# Minibinder substitutions against a Frankiaceae SCO family protein

This site on a SCO family protein from Frankiaceae posed a mixed chemical problem. Its largely helical surface placed small nonpolar residues beside aspartates, so a binder had to cover hydrophobic ground while accommodating nearby negative charge.

Target sequence: MPKPTTTLTDAAGNPFDLRAATAGKVTMVFFGFTSCPDICPTTMADLAAARSLLTPAQREDLKVVFVATDPERDTPAAVRRWLGQFDASFIGVTGTWDDVVGLAGQLGVPLAPPRQDPDGARVVPHGSQVTAFGPDGVARVAYQAGTTVVDYAHDIPLLIRGEH

Starting binder sequence: DTLVIPADVRFKSNPETITRKIVRIPGFKEKDVKIRLKNVSSEKGDYLLIILYSYKTEKLFPFLKDLETKELVNLAKQ

Co-folded model of the target and the binder:
Amino acid sequence: MPKPTTTLTDAAGNPFDLRAATAGKVTMVFFGFTSCPDICPTTMADLAAARSLLTPAQREDLKVVFVATDPERDTPAAVRRWLGQFDASFIGVTGTWDDVVGLAGQLGVPLAPPRQDPDGARVVPHGSQVTAFGPDGVARVAYQAGTTVVDYAHDIPLLIRGEH
Amino acid sequence: DTLVIPADVRFKSNPETITRKIVRIPGFKEKDVKIRLKNVSSEKGDYLLIILYSYKTEKLFPFLKDLETKELVNLAKQ
């Protein structure tokens, strides 16, 4: 499955083309929102830890892309500041709900629109998977909830070499 | 102020044994943070992933502690 063609918006407010921005790199794509209480910060911390275990050359061959699923709250700047708490190299992207859902649908990631629970809490349903693309731009793995730092750190070098 | 975290960890060289380690992180008070720990044991080494949530700043601070070399890395600054 090749990288999707949907254009999103980067942290500077410019058009973001996933294929062009990540060409030739192992690419991890995760859908989330910055007010997520647990799974999103846990996933980003796990990816940051895995990246810290790579060699400098391997780090240069890896892109991590966070796609914001709550565009009404998560401005490009807010996403950038939030990601900076984990790893300054992580790429935050936004878009309209339709564009984000379109991208998620191409990757088989289930999303539902944000809503408010009866007790007033905002709920942003999203898939918890991380989609990994090889350097050839083809999806190789969908990592589910429960994937460990060790799993990522083991697999990324293999994905870089085309050996996964 | 220095946060002192006792952690129960397993080393890949002796995975059946829980070892207690003390990790020190400058700049935090225990009462001001929520602490989450994950033991990371891989072929590259044994580590402790530490995620602090500061109640005062409402920010997350993830660290990776190398249990062999004792190096502490602020992941946001790598």

The 78-residue minibinder faced the site with strands 3, 4 and 5 and its C-terminal loop. Each round made one substitution in the template, meaning the best design up to that point, and was judged against it. All structures and binding outcomes were computed, and none was measured.

Round 1. Once A76S was introduced, the predicted interaction stayed about the same. In the binder's C-terminal loop, A76 had rested against target Q85 and made a backbone-to-backbone hydrogen bond with target F86. Serine kept the Q85 contact but lost that bond, apparently at little cost. The starting design remained the template.

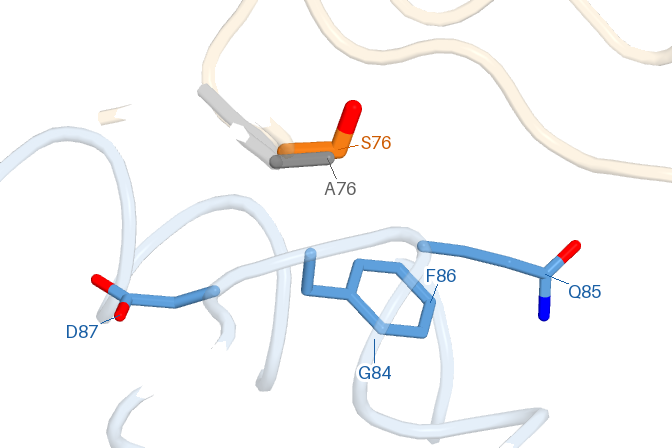
A76S is shown near target G84, Q85, F86 and D87, with the old side chain gray, the new one orange and target residues blue. Throughout, dashed lines are the polar contacts of just the one model drawn; a bond that most other predictions lack is treated as absent in the text.

Round 2. According to the model, K38M likely diminished binding greatly. K38, on binder strand 3, had formed a salt bridge with target D46, and the variant could not be placed reliably on the target. Methionine has much of lysine's length but no charge, which suggested that the charge pairing was important. The template kept lysine.

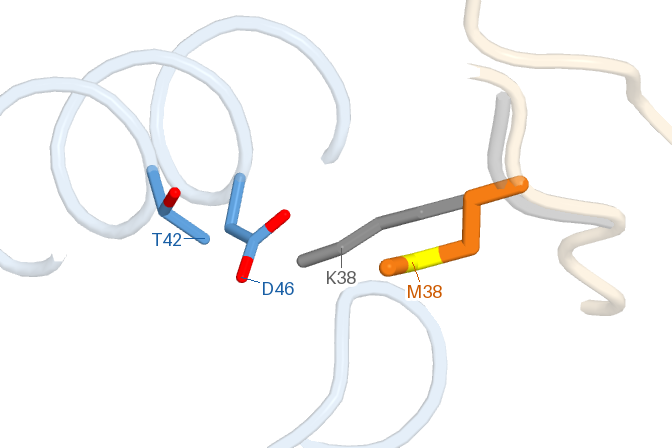
K38M is laid onto the earlier design's pose, beside target T42 and D46.

Round 3. Swapping in R36E left an about equally good predicted binder. On strand 3, arginine had made a salt bridge with target D38 and a hydrogen bond to target T42, whereas glutamate found no steady partner. Binder Q78 meanwhile gained a hydrogen bond to target S52. The arginine contacts seemed either dispensable or offset by that gain, and the template was unchanged.

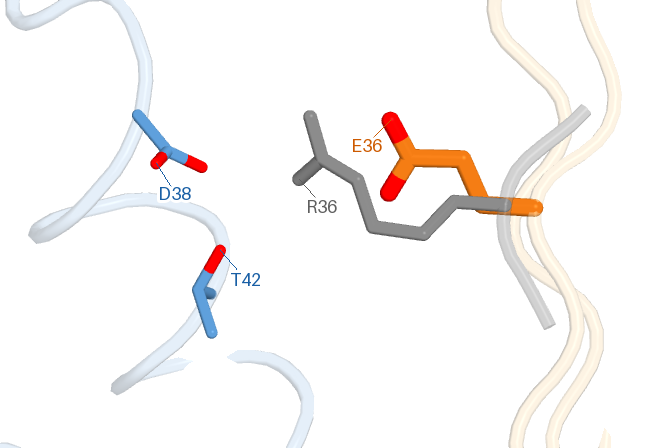
R36E is shown with target D38 and T42.

Round 4. With S41N in place, the modelled interaction strengthened greatly. Both serine and asparagine only grazed target V150 from strand 3, so direct contact did not explain the result. New hydrogen bonds appeared elsewhere, from binder E43 to target H154 and from binder Q78 to the backbone of target S52, suggesting a subtle change in how the binder sat. This variant became the template.

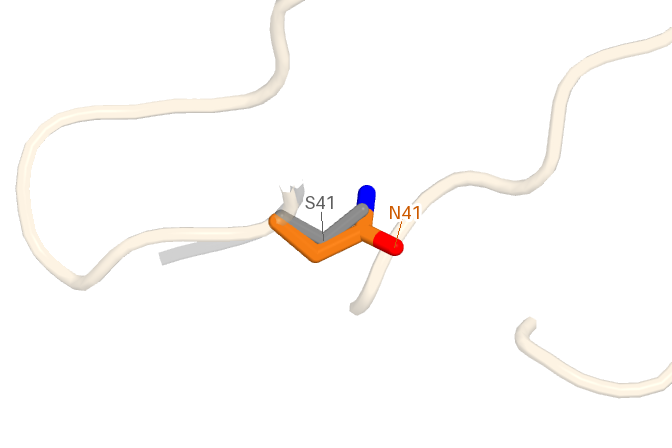
S41N is shown with no target residue close enough to be drawn.

Round 5. The model indicated that A76M likely weakened binding severely. Alanine had fitted against target Q85 with its backbone bonded to target F86, but methionine gave no dependable binding arrangement. Since serine had been tolerated, the longer side chain probably lacked room where the backbones met. A76 was retained.

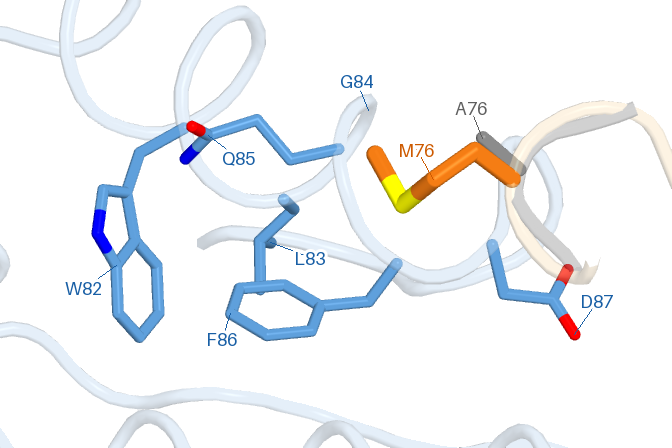
A76M is overlaid on the earlier design's pose, near target W82 through D87.

Round 6. Substituting N41I produced a far weaker predicted binder. Isoleucine also only brushed target V150, but the hydrogen bonds gained in round 4 disappeared, as did the packing of binder Q78 against target D87. Position 41 again seemed to act indirectly, perhaps through the shape of the strand and adjoining loop. Asparagine stayed.

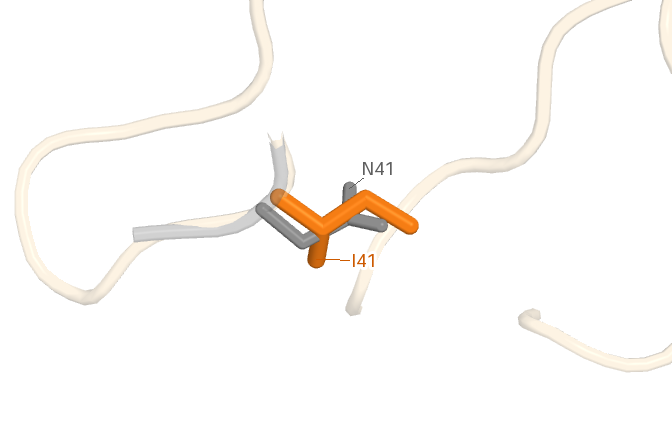
N41I is shown without target residues, none being near enough to draw.

Round 7. Once A76V was introduced, the computed interaction weakened sharply. Alanine's close fit at target Q85 and F86 gave way to an uncertain placement of the whole binder. Valine branches right beside the backbone, and even this modest extra bulk appeared to be too much. The substitution was dropped.

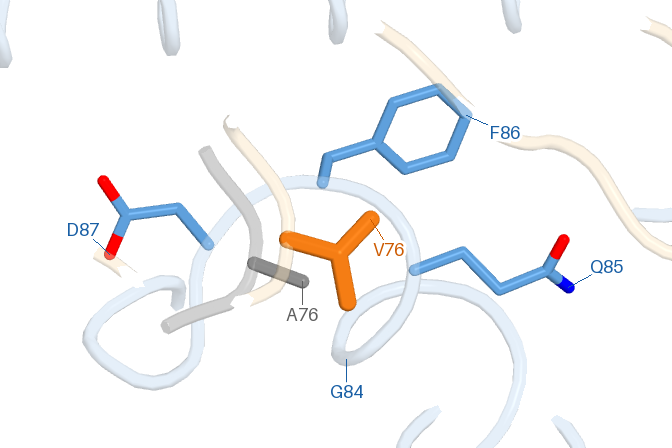
A76V is shown beside target G84, Q85, F86 and D87.

Round 8. By the model's estimate, L49E likely reduced binding greatly. On binder strand 4, leucine had covered target A49. The variant bound in a different pose, with glutamate against target T148 and V149 and hydrogen-bonded to the V149 backbone, but close to the negative charge of target D46. Lost nonpolar fit and charge repulsion plausibly outweighed the new contacts, and leucine was kept.

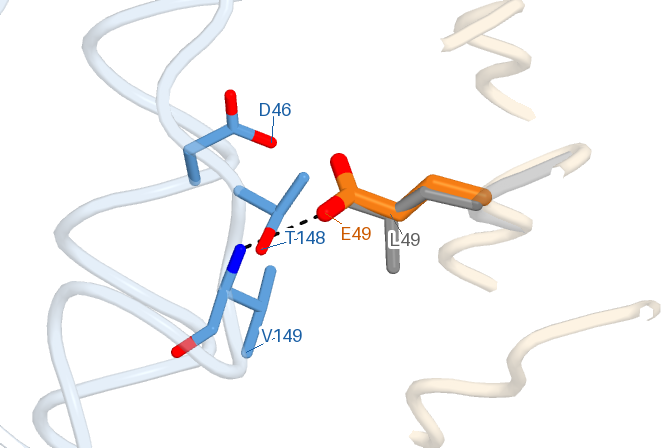
L49E is shown with target D46, T148 and V149, with the old binder laid onto the new pose.

Round 9. Swapping in L75K left a much weaker predicted binder. L75, in the C-terminal loop, had lain across target A48 and A49, and the lysine variant had no trustworthy pose. Those alanines offer methyl groups suited to hydrophobic packing, and probably could not compensate for burying a charge. The template did not change.

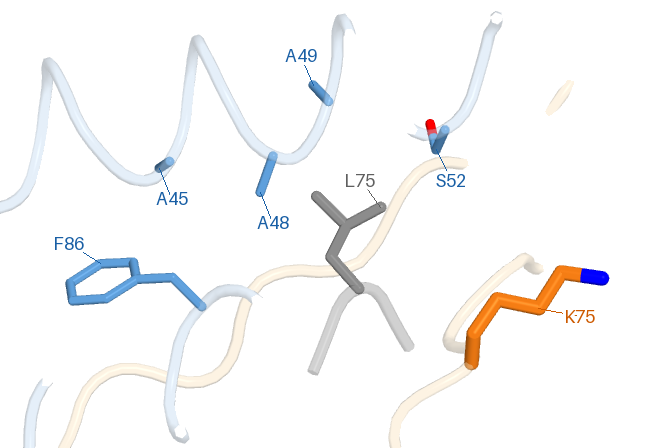
L75K is laid onto the earlier design's pose, with target A45, A48, A49, S52 and F86.

Round 10. With L75N introduced, the modelled interaction became far weaker. Leucine's contact with target A48 and A49 was replaced by no well-defined complex. Asparagine is neutral but polar, so this result and the lysine one together pointed to a need for nonpolar surface here. L75 was carried forward.

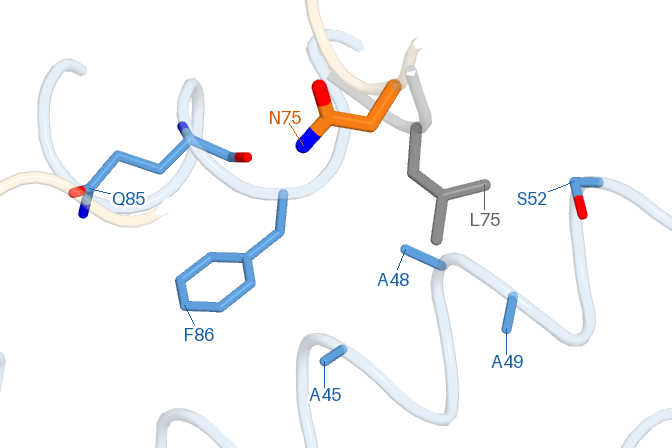
L75N is overlaid on the earlier design's pose, among target A45, A48, A49, S52, Q85 and F86.

Round 11. The model suggested that V40I likely diminished binding. Valine on strand 3 had touched target V149, and isoleucine did the same. The added carbon may have disturbed a snug fit, although the contacts showed no clear cause. The template retained valine.

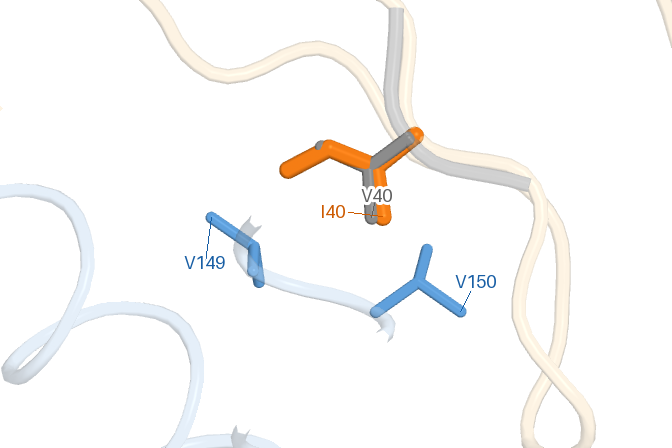
V40I is shown next to target V149 and V150.

Round 12. Substituting L49F gave a far poorer predicted binder. Leucine had sat against target A49, whereas phenylalanine yielded no reliable placement. Hydrophobicity alone therefore seemed insufficient, and the broad, rigid ring may not have fitted between the binder's strand and the target's helix. Leucine remained.

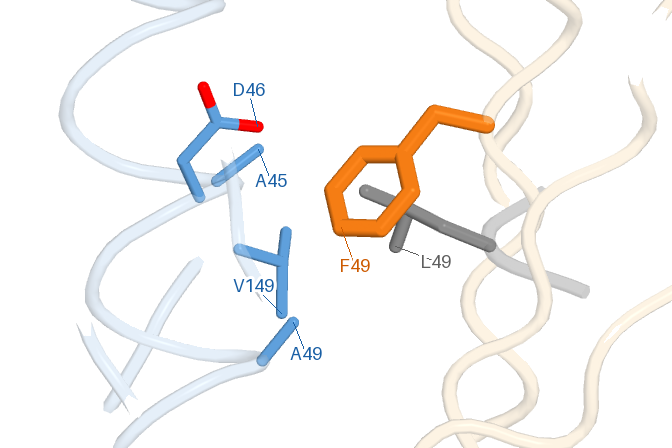
L49F is shown with target A45, D46, A49 and V149.

Round 13. Once Q78W was introduced, the predicted interaction weakened. The binder's terminal glutamine had hydrogen-bonded to target D87 and the backbones of A48 and S52, while also resting against S52 and D87. Tryptophan instead lay against target R51, S52 and R59, and the backbone bond from binder A76 to target F86 was lost. The new packing apparently did not repay the missing hydrogen bonds, so Q78 stayed.

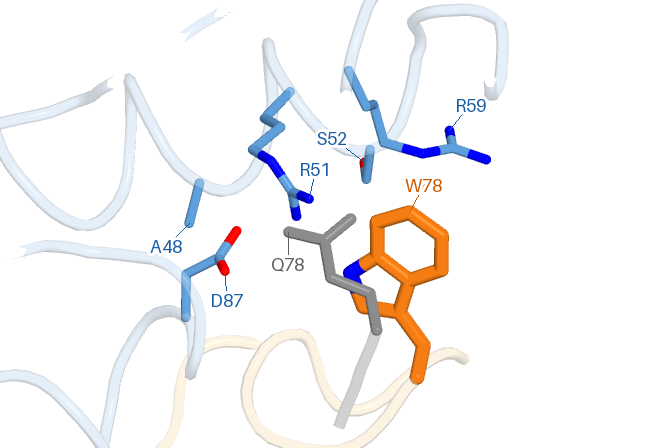
Q78W is shown among target A48, R51, S52, R59 and D87.

Round 14. According to the model, A76L likely impaired binding severely. Where alanine had nestled against target Q85 and bonded to F86, leucine left the binder without a convincing pose. This matched methionine and valine and supported a size limit at position 76. The template was kept.

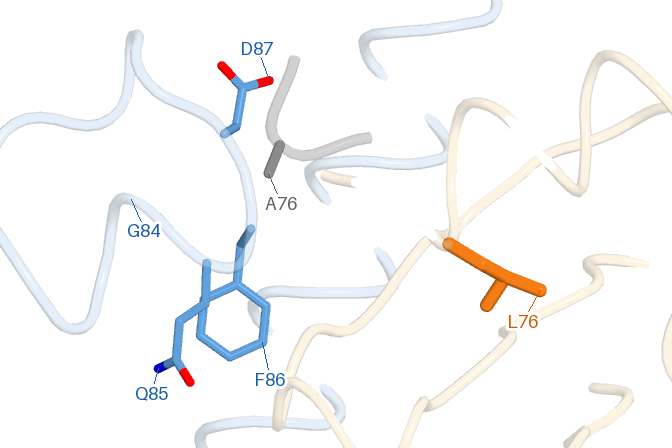
A76L is laid onto the earlier design's pose, beside target G84 through D87.

Round 15. Swapping in K59R left predicted binding about as strong as before. In the template, this strand 5 lysine made only glancing contact with target Q85, as did arginine. Exchanging one long, positive side chain for another probably mattered little at so peripheral a position. Lysine was retained.

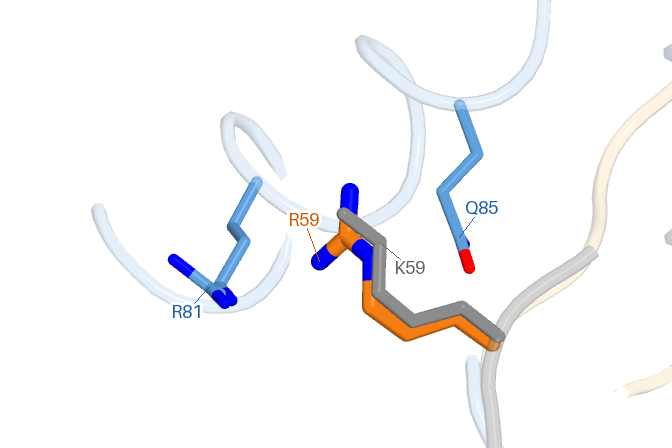
K59R is shown with target R81 and Q85.

Round 16. With L60W in place, the computed interaction became far stronger. Like leucine, tryptophan on strand 5 pressed against target P41 and F86 and made a backbone hydrogen bond to target Q85. The partners were unchanged, but aromatic rings pack well against proline and phenylalanine, so the indole may have covered them more fully. The gain came despite losing the bond from binder E43 to target H154 and the packing of binder Q78 against target D87. This variant became the template.

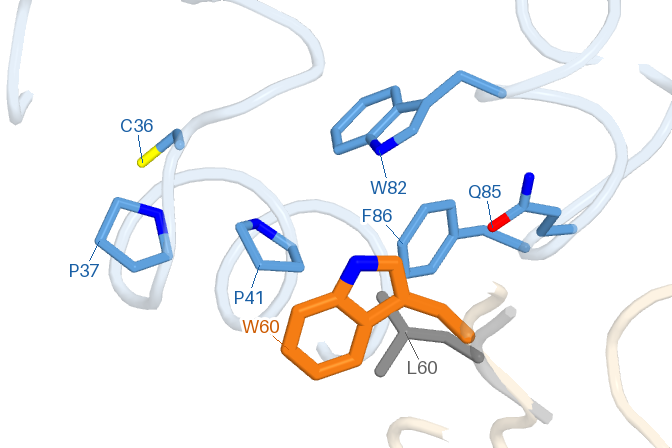
L60W is shown with target C36, P37, P41, W82, Q85 and F86.

Round 17. The model indicated that A76I likely reduced binding greatly. Isoleucine touched target Q85, F86 and D87 but lost alanine's backbone bond to F86. Binder Q78 also lost its hydrogen bonds to target A48 and D87 and its packing against S52, although binder K38 gained packing against target D46. The extra bulk seemed to displace the C-terminal loop, and the substitution was not kept.

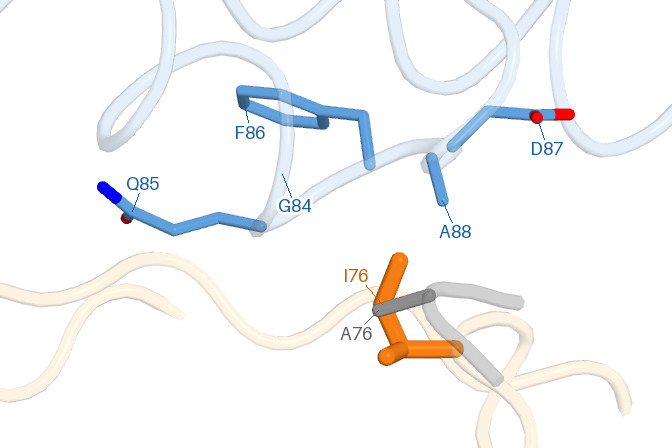
A76I is shown beside target G84 through A88.

The best design overall carried S41N and L60W. It had a confidently modelled interface and was predicted to bind far better than the starting design.

Final binder sequence: DTLVIPADVRFKSNPETITRKIVRIPGFKEKDVKIRLKNVNSEKGDYLLIILYSYKTEKWFPFLKDLETKELVNLAKQ

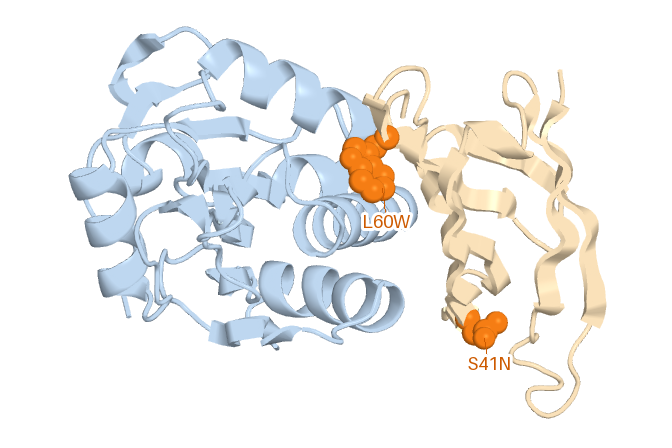
The final complex is shown with the target pale blue, the binder pale orange and the side chains changed by S41N and L60W as orange spheres.

The predictions favored nonpolar side chains sized to each part of the target. These were tryptophan at binder position 60 over target P41 and F86, leucines at 49 and 75 over the helical alanines, and valine at 40 against target V149. Binder position 76 called for a small residue, alanine or serine, where the backbones approached each other.

Among polar residues, the predictions favored lysine at binder position 38 opposite target D46, glutamine at 78 for its hydrogen bonds, and asparagine at 41, apparently for an indirect effect. Binder positions 36 and 59 tolerated the substitutions tried. The changes to avoid in the binder were added bulk at 76, polar or charged residues at 75, glutamate or phenylalanine at 49, loss of the charge at 38, isoleucine at 40 or 41, and tryptophan at 78.